# Side-chain edits in an antibody Fv modelled against an Alcanivorax DUF4224 protein

The starting design is an antibody Fv that sits against a largely helical surface of a DUF4224 domain-containing protein from Alcanivorax. All structures and binding effects described here are computed, and none is measured.

Target sequence: MTSMRFLTEAELEHLTGYRAPSCQRRELLTMGIRFFTRPKDGHPVVLHEDVAATQKKSTKGREPAWQKAS

Starting design: VH: QVQLVQSGGEVKKPGASVKVSCKASGYTFTDHGISWVRQAPGQGLEWMGWILPILGAAKYAQKVQGRVSMTIDTHTSTANMELRSLRSDDTAVYYCAKGPKVSDPSKRGNALDVWGQGTTVTVSS VL: DVVMTQSPLSLPVTLGQPASISCRSSQSLLYEGVGDLLSWFQQRPGQSPRRLIYKVSNRASGVPDRFSGSGSGTDFTLKISRVEAEDVGVYYCMQDVRYPYTFGGGTKVEIK

This is the structural model for those sequences.
């Protein structure tokens, strides 16, 4: 059932709203999502479970433009 | 035969919260995001955000920041939008709409193809 | 935010005549490798919005061929070749290239 699945480029573009690696990394930092940076081109690499884990840790009250999913 | 069926209209007082539900059928629920769009009386459409079930994440429009929560229940194929601290200018019809398949790059730009019937939320004292 | 400006705001038309609605965006809607991410919606009185066109010129399933879209970059047009009574309503353009997704202010089409 559980697998180490990375977000595809299409999924990452939807999640961050950007295609440029530097913009994607900045947005992931703002969302508090863990990522690795590919040395060759700077593209972020994100595990599906790290997106889910961050959403579970989301704070109460006022939230930024991102939020955990149920 | 894709359908989005929304919960019934509500009347609320300022400061209360409202939860609008959107039940999906006719497609693989977890493959597509659900957008929420509202329309104040006599006014245009305003995108509030969307939830991306396969990613477990939501993106909100800045204008509703801090007051909105979007969630999903995959067992019932239902998306929920909760708007808190209601004000009179939140009076609107709230729509859910189906987004593109997020994992498929060929579907980019193919958003909001099916809409729910709308849920009227009236905020008055 | 990407500002979407529609014109005209009100468009009275004679049955059987053409109609043209303009939508201008404050930024390019081009998504490199895909095309311009501009959609058109129709909202008939008392109804939910219905998608007519996506990616500028692709008609959604079940939309009559009298509806067509064109444009690129920041300037887009929806045309109805021969307006019918059922075409009365408000038409909105929308961009989904950048969050938040934004709609134009709407163009009300009515029969004069």
């Amino acid at each position: 059932m559980t697998s180490m699945r990375f977000l595809t480029e299409a999924e990452l573009e939807h999640l961050t709203g950007y295609r440029a690696p530097s913009c994607q990394r900045r947005e992931l930092l703002t969302m508090g999502i863990r990522f690795f940076t590919r040395p060759k081109d700077g593209h972020p690499v994100v595990l599906h479970e790290d997106v889910a884990a961050t959403q579970k840790k989301s704070t109460k009250g006022r939230e930024p433009a991102w939020q955990k999913a149920s | 035969q894709v359908q989005l069926v929304q919960s019934g209209g509500e009347v609320k007082k300022p400061g209360a919260s409202v939860k609008v539900s959107c039940k999906a059928s006719g497609y693989t629920f977890t493959d597509h995001g659900i957008s929420w769009v509202r329309q104040a009386p006599g006014q245009g459409l305003e995108w509030m955000g969307w939830i991306l079930p396969i990613l477990g994440a939501a993106k909100y429009a800045q204008k509703v920041q801090g007051r909105v929560s979007m969630t999903i229940d995959t067992h019932t194929s239902t998306a929920n939008m909760e708007l808190r601290s209601l004000r009179s200018d939140d009076t609107a019809v709230y729509y859910c709409a189906k987004g593109p398949k997020v994992s498929d790059p060929s579907k980019r730009g193919n958003a909001l193809d099916v809409w729910g019937q709308g849920t009227t939320v009236t905020v008055s004292s | 935010d990407v500002v979407m400006t529609q014109s005209p705001l009100s468009l009275p038309v004679t049955l059987g005549q053409p109609a043209s609605i303009s939508c201008r965006s404050s930024q390019s809607l081009l998504y490199e490798g895909v095309g311009d991410l501009l959609s058109w919606f129709q909202q008939r009185p008392g109804q939910s919005p219905r998608r007519l066109i996506y990616k500028v010129s692709n008609r959604a399933s079940g939309v009559p061929d009298r509806f067509s879209g064109s444009g690129s970059g920041t300037d887009f047009t929806l045309k109805i070749s021969r307006v019918e009574a059922e075409d009365v309503g408000v038409y909105y353009c929308m961009q989904d290239v950048r969050y938040p997704y934004t709609f134009g202010g709407g163009t009300k089409v009515e029969i004069k």

Numbering is sequential along each chain. Heavy-chain CDR-H2 and CDR-H3 converge on target His14, and heavy-chain Lys59 forms a salt bridge with target Glu27. The light chain meets target Glu13, His14 and the loop bearing Gly17 and Arg19. A script chooses the edits, and each candidate is compared with its parent, the best design so far.

## Candidate 1

Heavy-chain p.Leu52Ile and p.Ala57Leu accompany light-chain p.Glu32Asp. The original residues respectively pack against target His14, pack against target Gln55 and hydrogen-bond through the backbone to target Arg19. Predicted affinity decreases sharply. No reliable binding pose emerges, and the edits' effects cannot be separated.

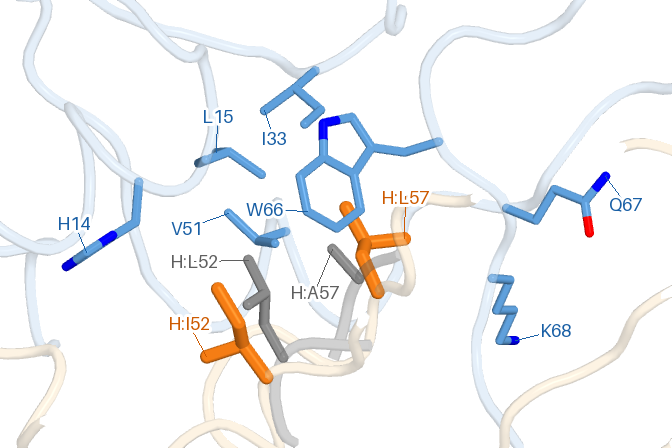
Heavy-chain p.Ala57Leu and p.Leu52Ile near target His14, Leu15, Ile33 and Val51, with old side chains gray, new ones orange and target residues blue. Here and below, any dashes link polar atoms that lie close in one sampled model; a bond that most other predictions lack is treated as absent in the text.

## Candidate 2

Heavy-chain p.Arg108Tyr replaces a CDR-H3 arginine resting against target His14. A large decrease in predicted affinity follows. The complex cannot be modelled with confidence; a rigid, neutral ring may substitute poorly for a flexible, positive side chain beside this acidic helix.

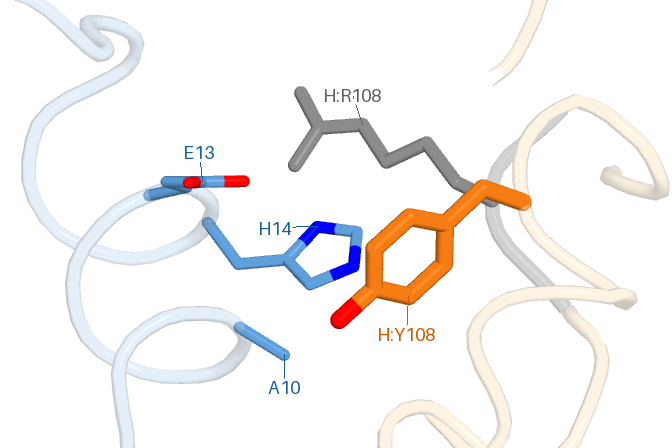
Heavy-chain p.Arg108Tyr overlaid on the parent's pose, with target Ala10, Glu13 and His14.

## Candidate 3

Heavy-chain p.Ile54Ser alters a residue grazing target Glu11 and His48, while heavy-chain p.Pro105Arg replaces one packed against target Ala10. Predicted affinity increases, and this candidate becomes the parent. The Ser54 backbone hydrogen-bonds to target His48. Arg105 forms salt bridges with target Glu9 and Glu13, although it also lies against the like-charged target Arg19. Charge pairing plausibly helps, but neither edit is tested alone.

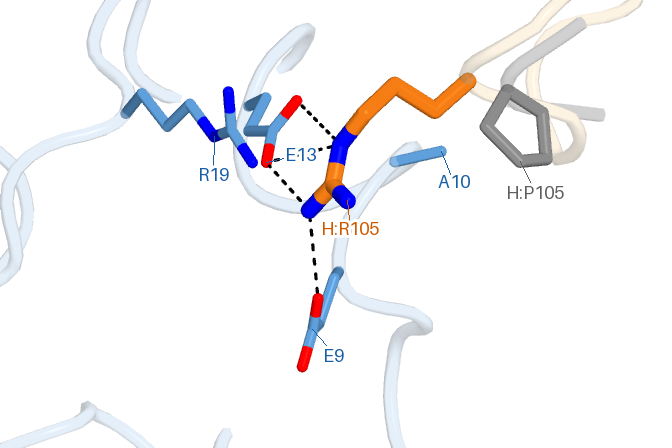
Heavy-chain p.Pro105Arg with target Glu9, Ala10, Glu13 and Arg19.

## Candidate 4

Heavy-chain p.Ser54Glu and p.Arg108Asn change the residues that hydrogen-bond to target His48 and pack against target His14, respectively. Predicted affinity decreases steeply. The pose is too uncertain to interpret. A second loss on replacing Arg108 suggests that its reach or charge matters, though Glu54 could also be responsible.

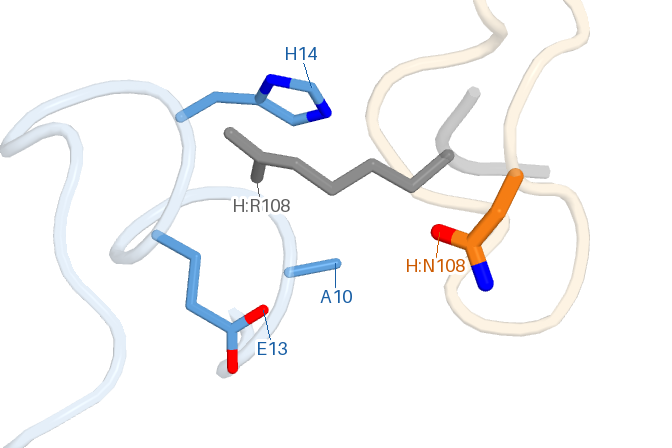
Heavy-chain p.Arg108Asn overlaid on the parent's pose, with target Ala10, Glu13 and His14.

## Candidate 5

Heavy-chain p.Leu52Ile is paired with p.Leu55Thr. Leu52 contacts target His14, and Leu55 covers target Leu7, Glu11 and Leu15. Predicted affinity is essentially unchanged, and the parent is retained. The pose shifts: Ile52 still meets target His14, Thr55 moves to target Val51, and light-chain Glu32 trades its backbone hydrogen bond to target Arg19 for a salt bridge. Gains and losses may cancel.

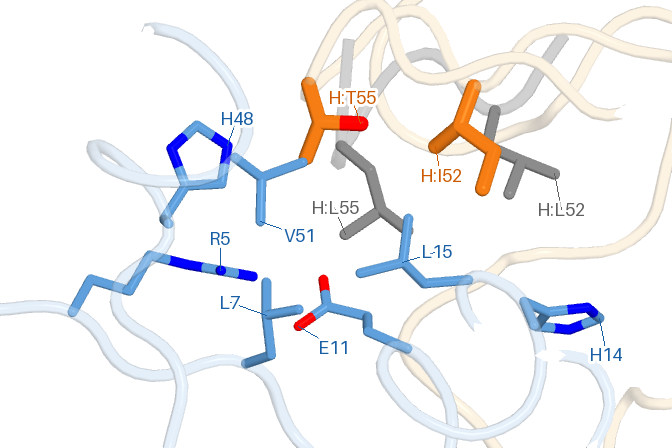
Heavy-chain p.Leu55Thr and p.Leu52Ile with target Leu7, Glu11, His14, Leu15 and Val51.

## Candidate 6

Heavy-chain p.Leu52Glu and p.Asp104Ala replace one residue packed against target His14 and another that only brushes target Ala10. The result is a large decrease in predicted affinity. No dependable pose is found. Burying a carboxylate where leucine sat may be costly, but the loss of Asp104 could contribute.

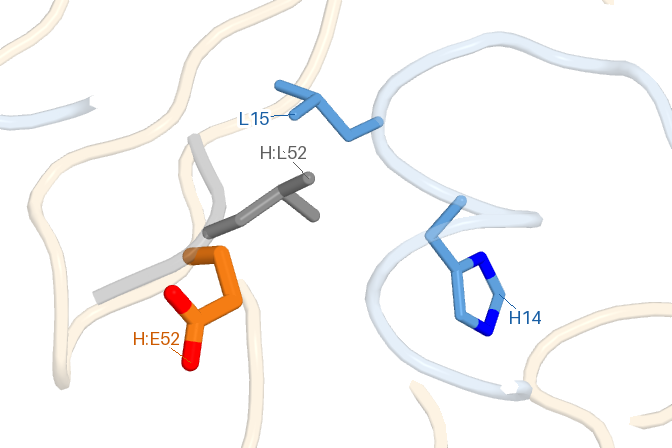
Heavy-chain p.Leu52Glu overlaid on the parent's pose, with target His14 and Leu15.

## Candidate 7

Heavy-chain p.Ala58Thr changes a CDR-H2 residue in marginal contact with target Trp66. Predicted affinity increases, so the edit is carried forward. Thr58 hydrogen-bonds to target Gln55 through both backbone and side chain, probably anchoring this edge of the interface. The pose also shifts, moving heavy-chain Trp50 from target His14 to Leu15 and bringing heavy-chain Pro100 against His14.

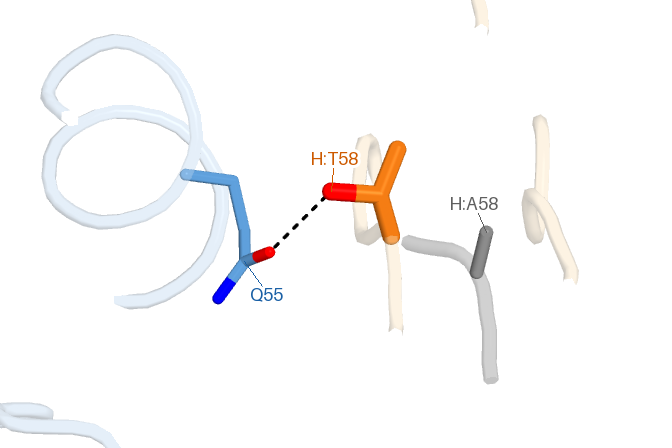
Heavy-chain p.Ala58Thr with target Gln55.

## Candidate 8

Heavy-chain p.Leu55Ile changes the branching of a side chain that now rests on target Leu7 and Glu11. Predicted affinity decreases. Ile55 keeps both contacts and adds target Leu15 and His48, so its own packing does not explain the result. Elsewhere, heavy-chain Pro100 leaves target His14 and light-chain Tyr99 leaves target Thr16, which may offset the gains.

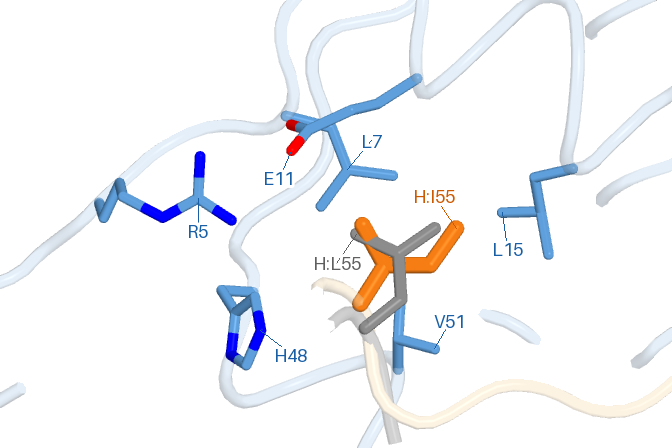
Heavy-chain p.Leu55Ile with target Leu7, Glu11, Leu15 and His48.

## Candidate 9

Heavy-chain p.Leu52Phe joins light-chain p.Tyr31Lys and p.Arg98Lys. Leu52 contacts target His14. Tyr31 hydrogen-bonds to target Glu13 and packs against Glu13, Tyr18 and Arg19, while Arg98 hydrogen-bonds to the target Gly17 backbone and rests on Tyr18.

Predicted affinity decreases markedly. Phe52 meets target Glu11 instead, and Lys98 has no stable contact. Lys31 forms a salt bridge with target Glu13 and hydrogen-bonds to the Gly17 backbone, but loses the ring's packing. Reduced coverage of the target loop is one possible cause.

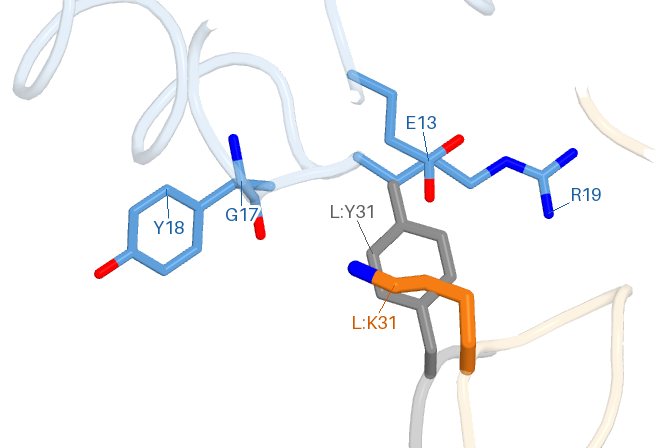
Light-chain p.Tyr31Lys with target Glu13, Gly17, Tyr18 and Arg19.

## Candidate 10

Heavy-chain p.Lys107Glu is combined with light-chain p.Glu32Asp and p.Val97Ile. Lys107 has no stable target contact, Glu32 hydrogen-bonds through its backbone to target Arg19, and Val97 grazes target Gly17. Predicted affinity increases, and all three edits pass to the new parent.

Asp32 keeps the hydrogen bond and adds a salt bridge to target Arg19, whereas Glu107 and Ile97 remain peripheral. Heavy-chain Val102 gains a backbone-to-backbone hydrogen bond with target Glu11, and heavy-chain Leu52 leaves target His14. The shorter acid may suit Arg19, but it cannot be credited alone and also appeared in candidate 1.

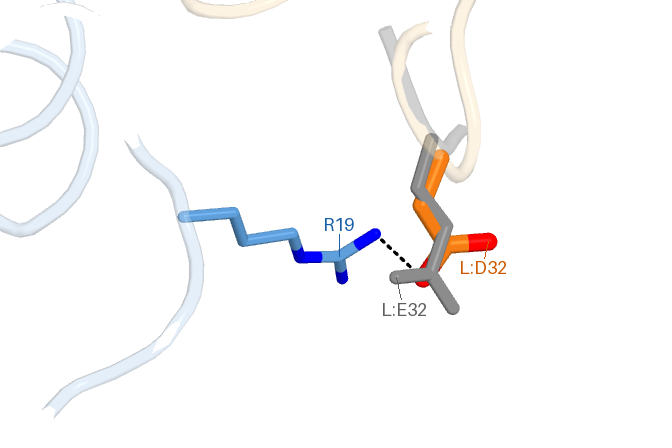
Light-chain p.Glu32Asp with target Arg19.

## Candidate 11

Heavy-chain p.Trp50Gly removes a ring packed against target Leu15, and light-chain p.Tyr31Glu replaces the ring spanning target Glu13, Tyr18 and Arg19. There is a decrease in predicted affinity. Gly50 makes no lasting contact. Glu31 hydrogen-bonds to the target Arg19 backbone but sits near the like-charged Glu13, and the light-chain Asp32 salt bridge disappears. Lost packing and repulsion probably both contribute.

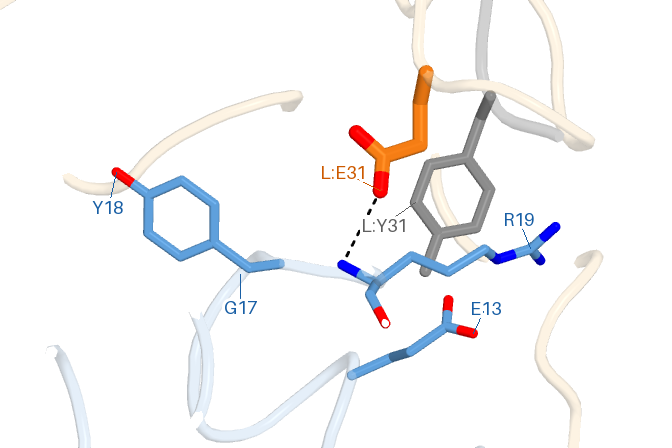
Light-chain p.Tyr31Glu with target Glu13, Gly17, Tyr18 and Arg19.

## Candidate 12

Heavy-chain p.Pro100Ser accompanies light-chain p.Asp32His and p.Arg98Met. The parent residues engage target His14, Arg19, and Gly17 with Tyr18, respectively. Predicted affinity decreases substantially. Ser100 only skims target His14, and His32 keeps the backbone hydrogen bond without the salt bridge. Met98 still packs against target Tyr18, but its side chain cannot donate a hydrogen bond to Gly17. Any of these losses could matter.

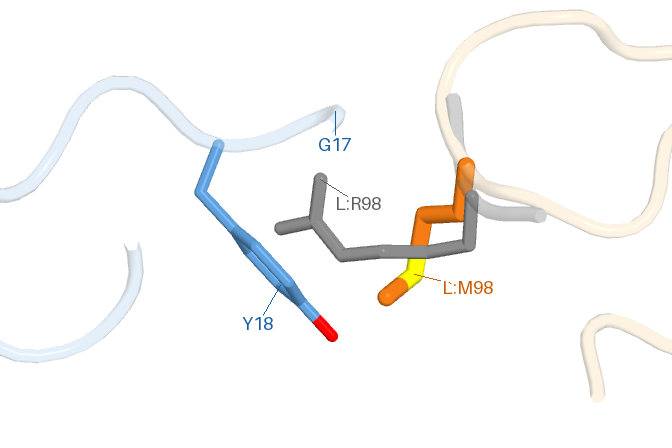
Light-chain p.Arg98Met with target Gly17 and Tyr18.

## Candidate 13

Heavy-chain p.Ala57Phe enlarges a residue lightly touching target Leu15, Val51 and Gln55. This single edit brings a large decrease in predicted affinity. Phe57 packs against target Leu15, Met31, Ile33 and Val51, yet heavy-chain Lys59 loses target Met31 and light-chain Asp32 loses its salt bridge. Despite its hydrophobic surroundings, the ring may disturb the wider fit, consistent with the outcome for Leu57 in candidate 1.

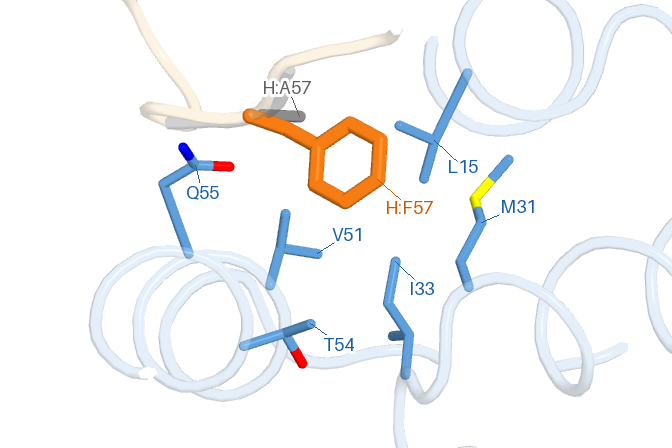
Heavy-chain p.Ala57Phe with target Leu15, Met31, Ile33 and Val51.

## Candidate 14

Heavy-chain p.Val102Trp is paired with light-chain p.Gly33Val. Val102 packs against target His14 and shares a backbone hydrogen bond with target Glu11, while Gly33 brushes target Arg19. Predicted affinity decreases strongly. Trp102 contacts target Glu11 and His14 without that bond, Val33 has no stable contact, and heavy-chain Leu55 leaves target Leu7, Glu11 and Leu15. Crowding by tryptophan is plausible, although replacing glycine may also strain CDR-L1.

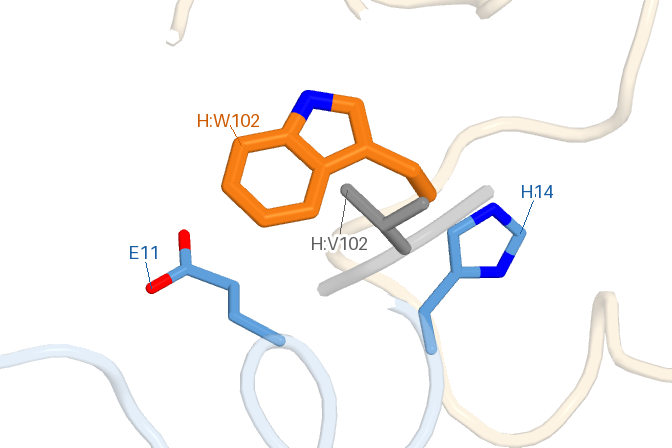
Heavy-chain p.Val102Trp with target Glu11 and His14.

## Candidate 15

Light-chain p.Asp32Phe and p.Arg98Gln replace the salt-bridge partner of target Arg19 and the residue engaging target Gly17 and Tyr18. Predicted affinity decreases relative to the parent. Phe32 retains only the backbone hydrogen bond, Gln98 scarcely reaches target Tyr18, and light-chain Tyr31 also loses Tyr18. A looser hold on this loop is the likely reason.

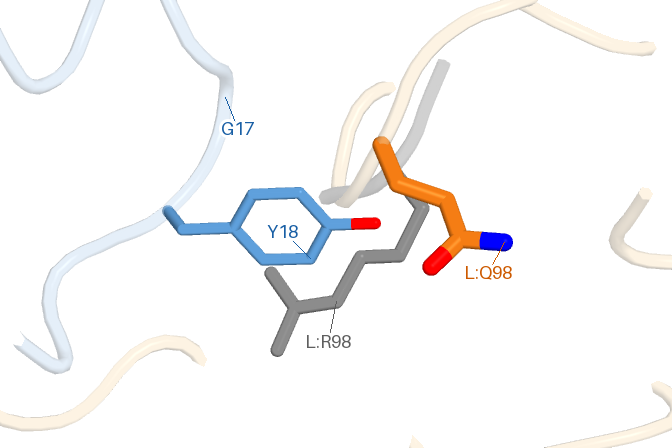
Light-chain p.Arg98Gln with target Gly17 and Tyr18.

## The best design and what the predictions favor

Candidate 10 is the best design overall, with a confidently modelled interface and much higher predicted affinity than the start. It carries heavy-chain p.Ile54Ser, p.Ala58Thr, p.Pro105Arg and p.Lys107Glu, and light-chain p.Glu32Asp and p.Val97Ile.

Final design: VH: QVQLVQSGGEVKKPGASVKVSCKASGYTFTDHGISWVRQAPGQGLEWMGWILPSLGATKYAQKVQGRVSMTIDTHTSTANMELRSLRSDDTAVYYCAKGPKVSDRSERGNALDVWGQGTTVTVSS VL: DVVMTQSPLSLPVTLGQPASISCRSSQSLLYDGVGDLLSWFQQRPGQSPRRLIYKVSNRASGVPDRFSGSGSGTDFTLKISRVEAEDVGVYYCMQDIRYPYTFGGGTKVEIK

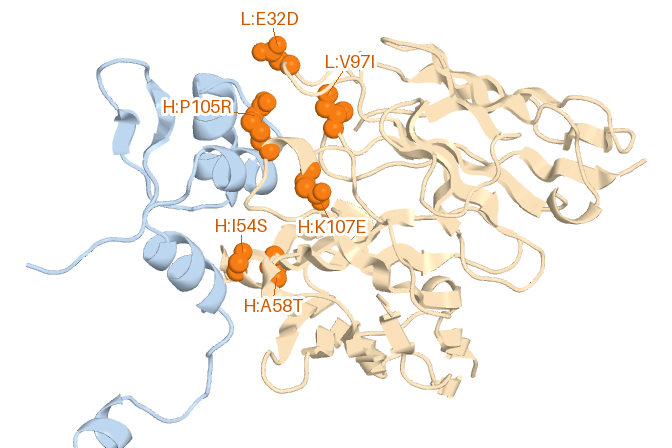
The whole final complex, with the target pale blue, the binder pale orange and side chains that differ from the start as orange spheres.

The predictions favor surrounding target His14 with heavy-chain Pro100, Val102 and Arg108, supported by hydrogen bonds from heavy-chain Asp104 and light-chain Tyr99. Hydrophobic heavy-chain Trp50 and Leu55 cover target Leu15. Positive heavy-chain Lys59 and Arg105 pair with target Glu27 and Glu13, and a small hydroxyl side chain at heavy-chain position 58 suits target Gln55. At the target's Gly17–Arg19 loop, the favored light-chain residues are an aromatic hydrogen-bond donor at 31, a short acid at 32 and arginine at 98, although these preferences rest on combined edits.

Single edits argue against phenylalanine at heavy-chain position 57, isoleucine at 55 and tyrosine at 108. With less certainty, the predictions also disfavor a charged or aromatic residue at heavy-chain 52, bulk at heavy-chain 102 and an acid at light-chain 31. Extra local packing is best avoided when it costs contacts elsewhere in the interface.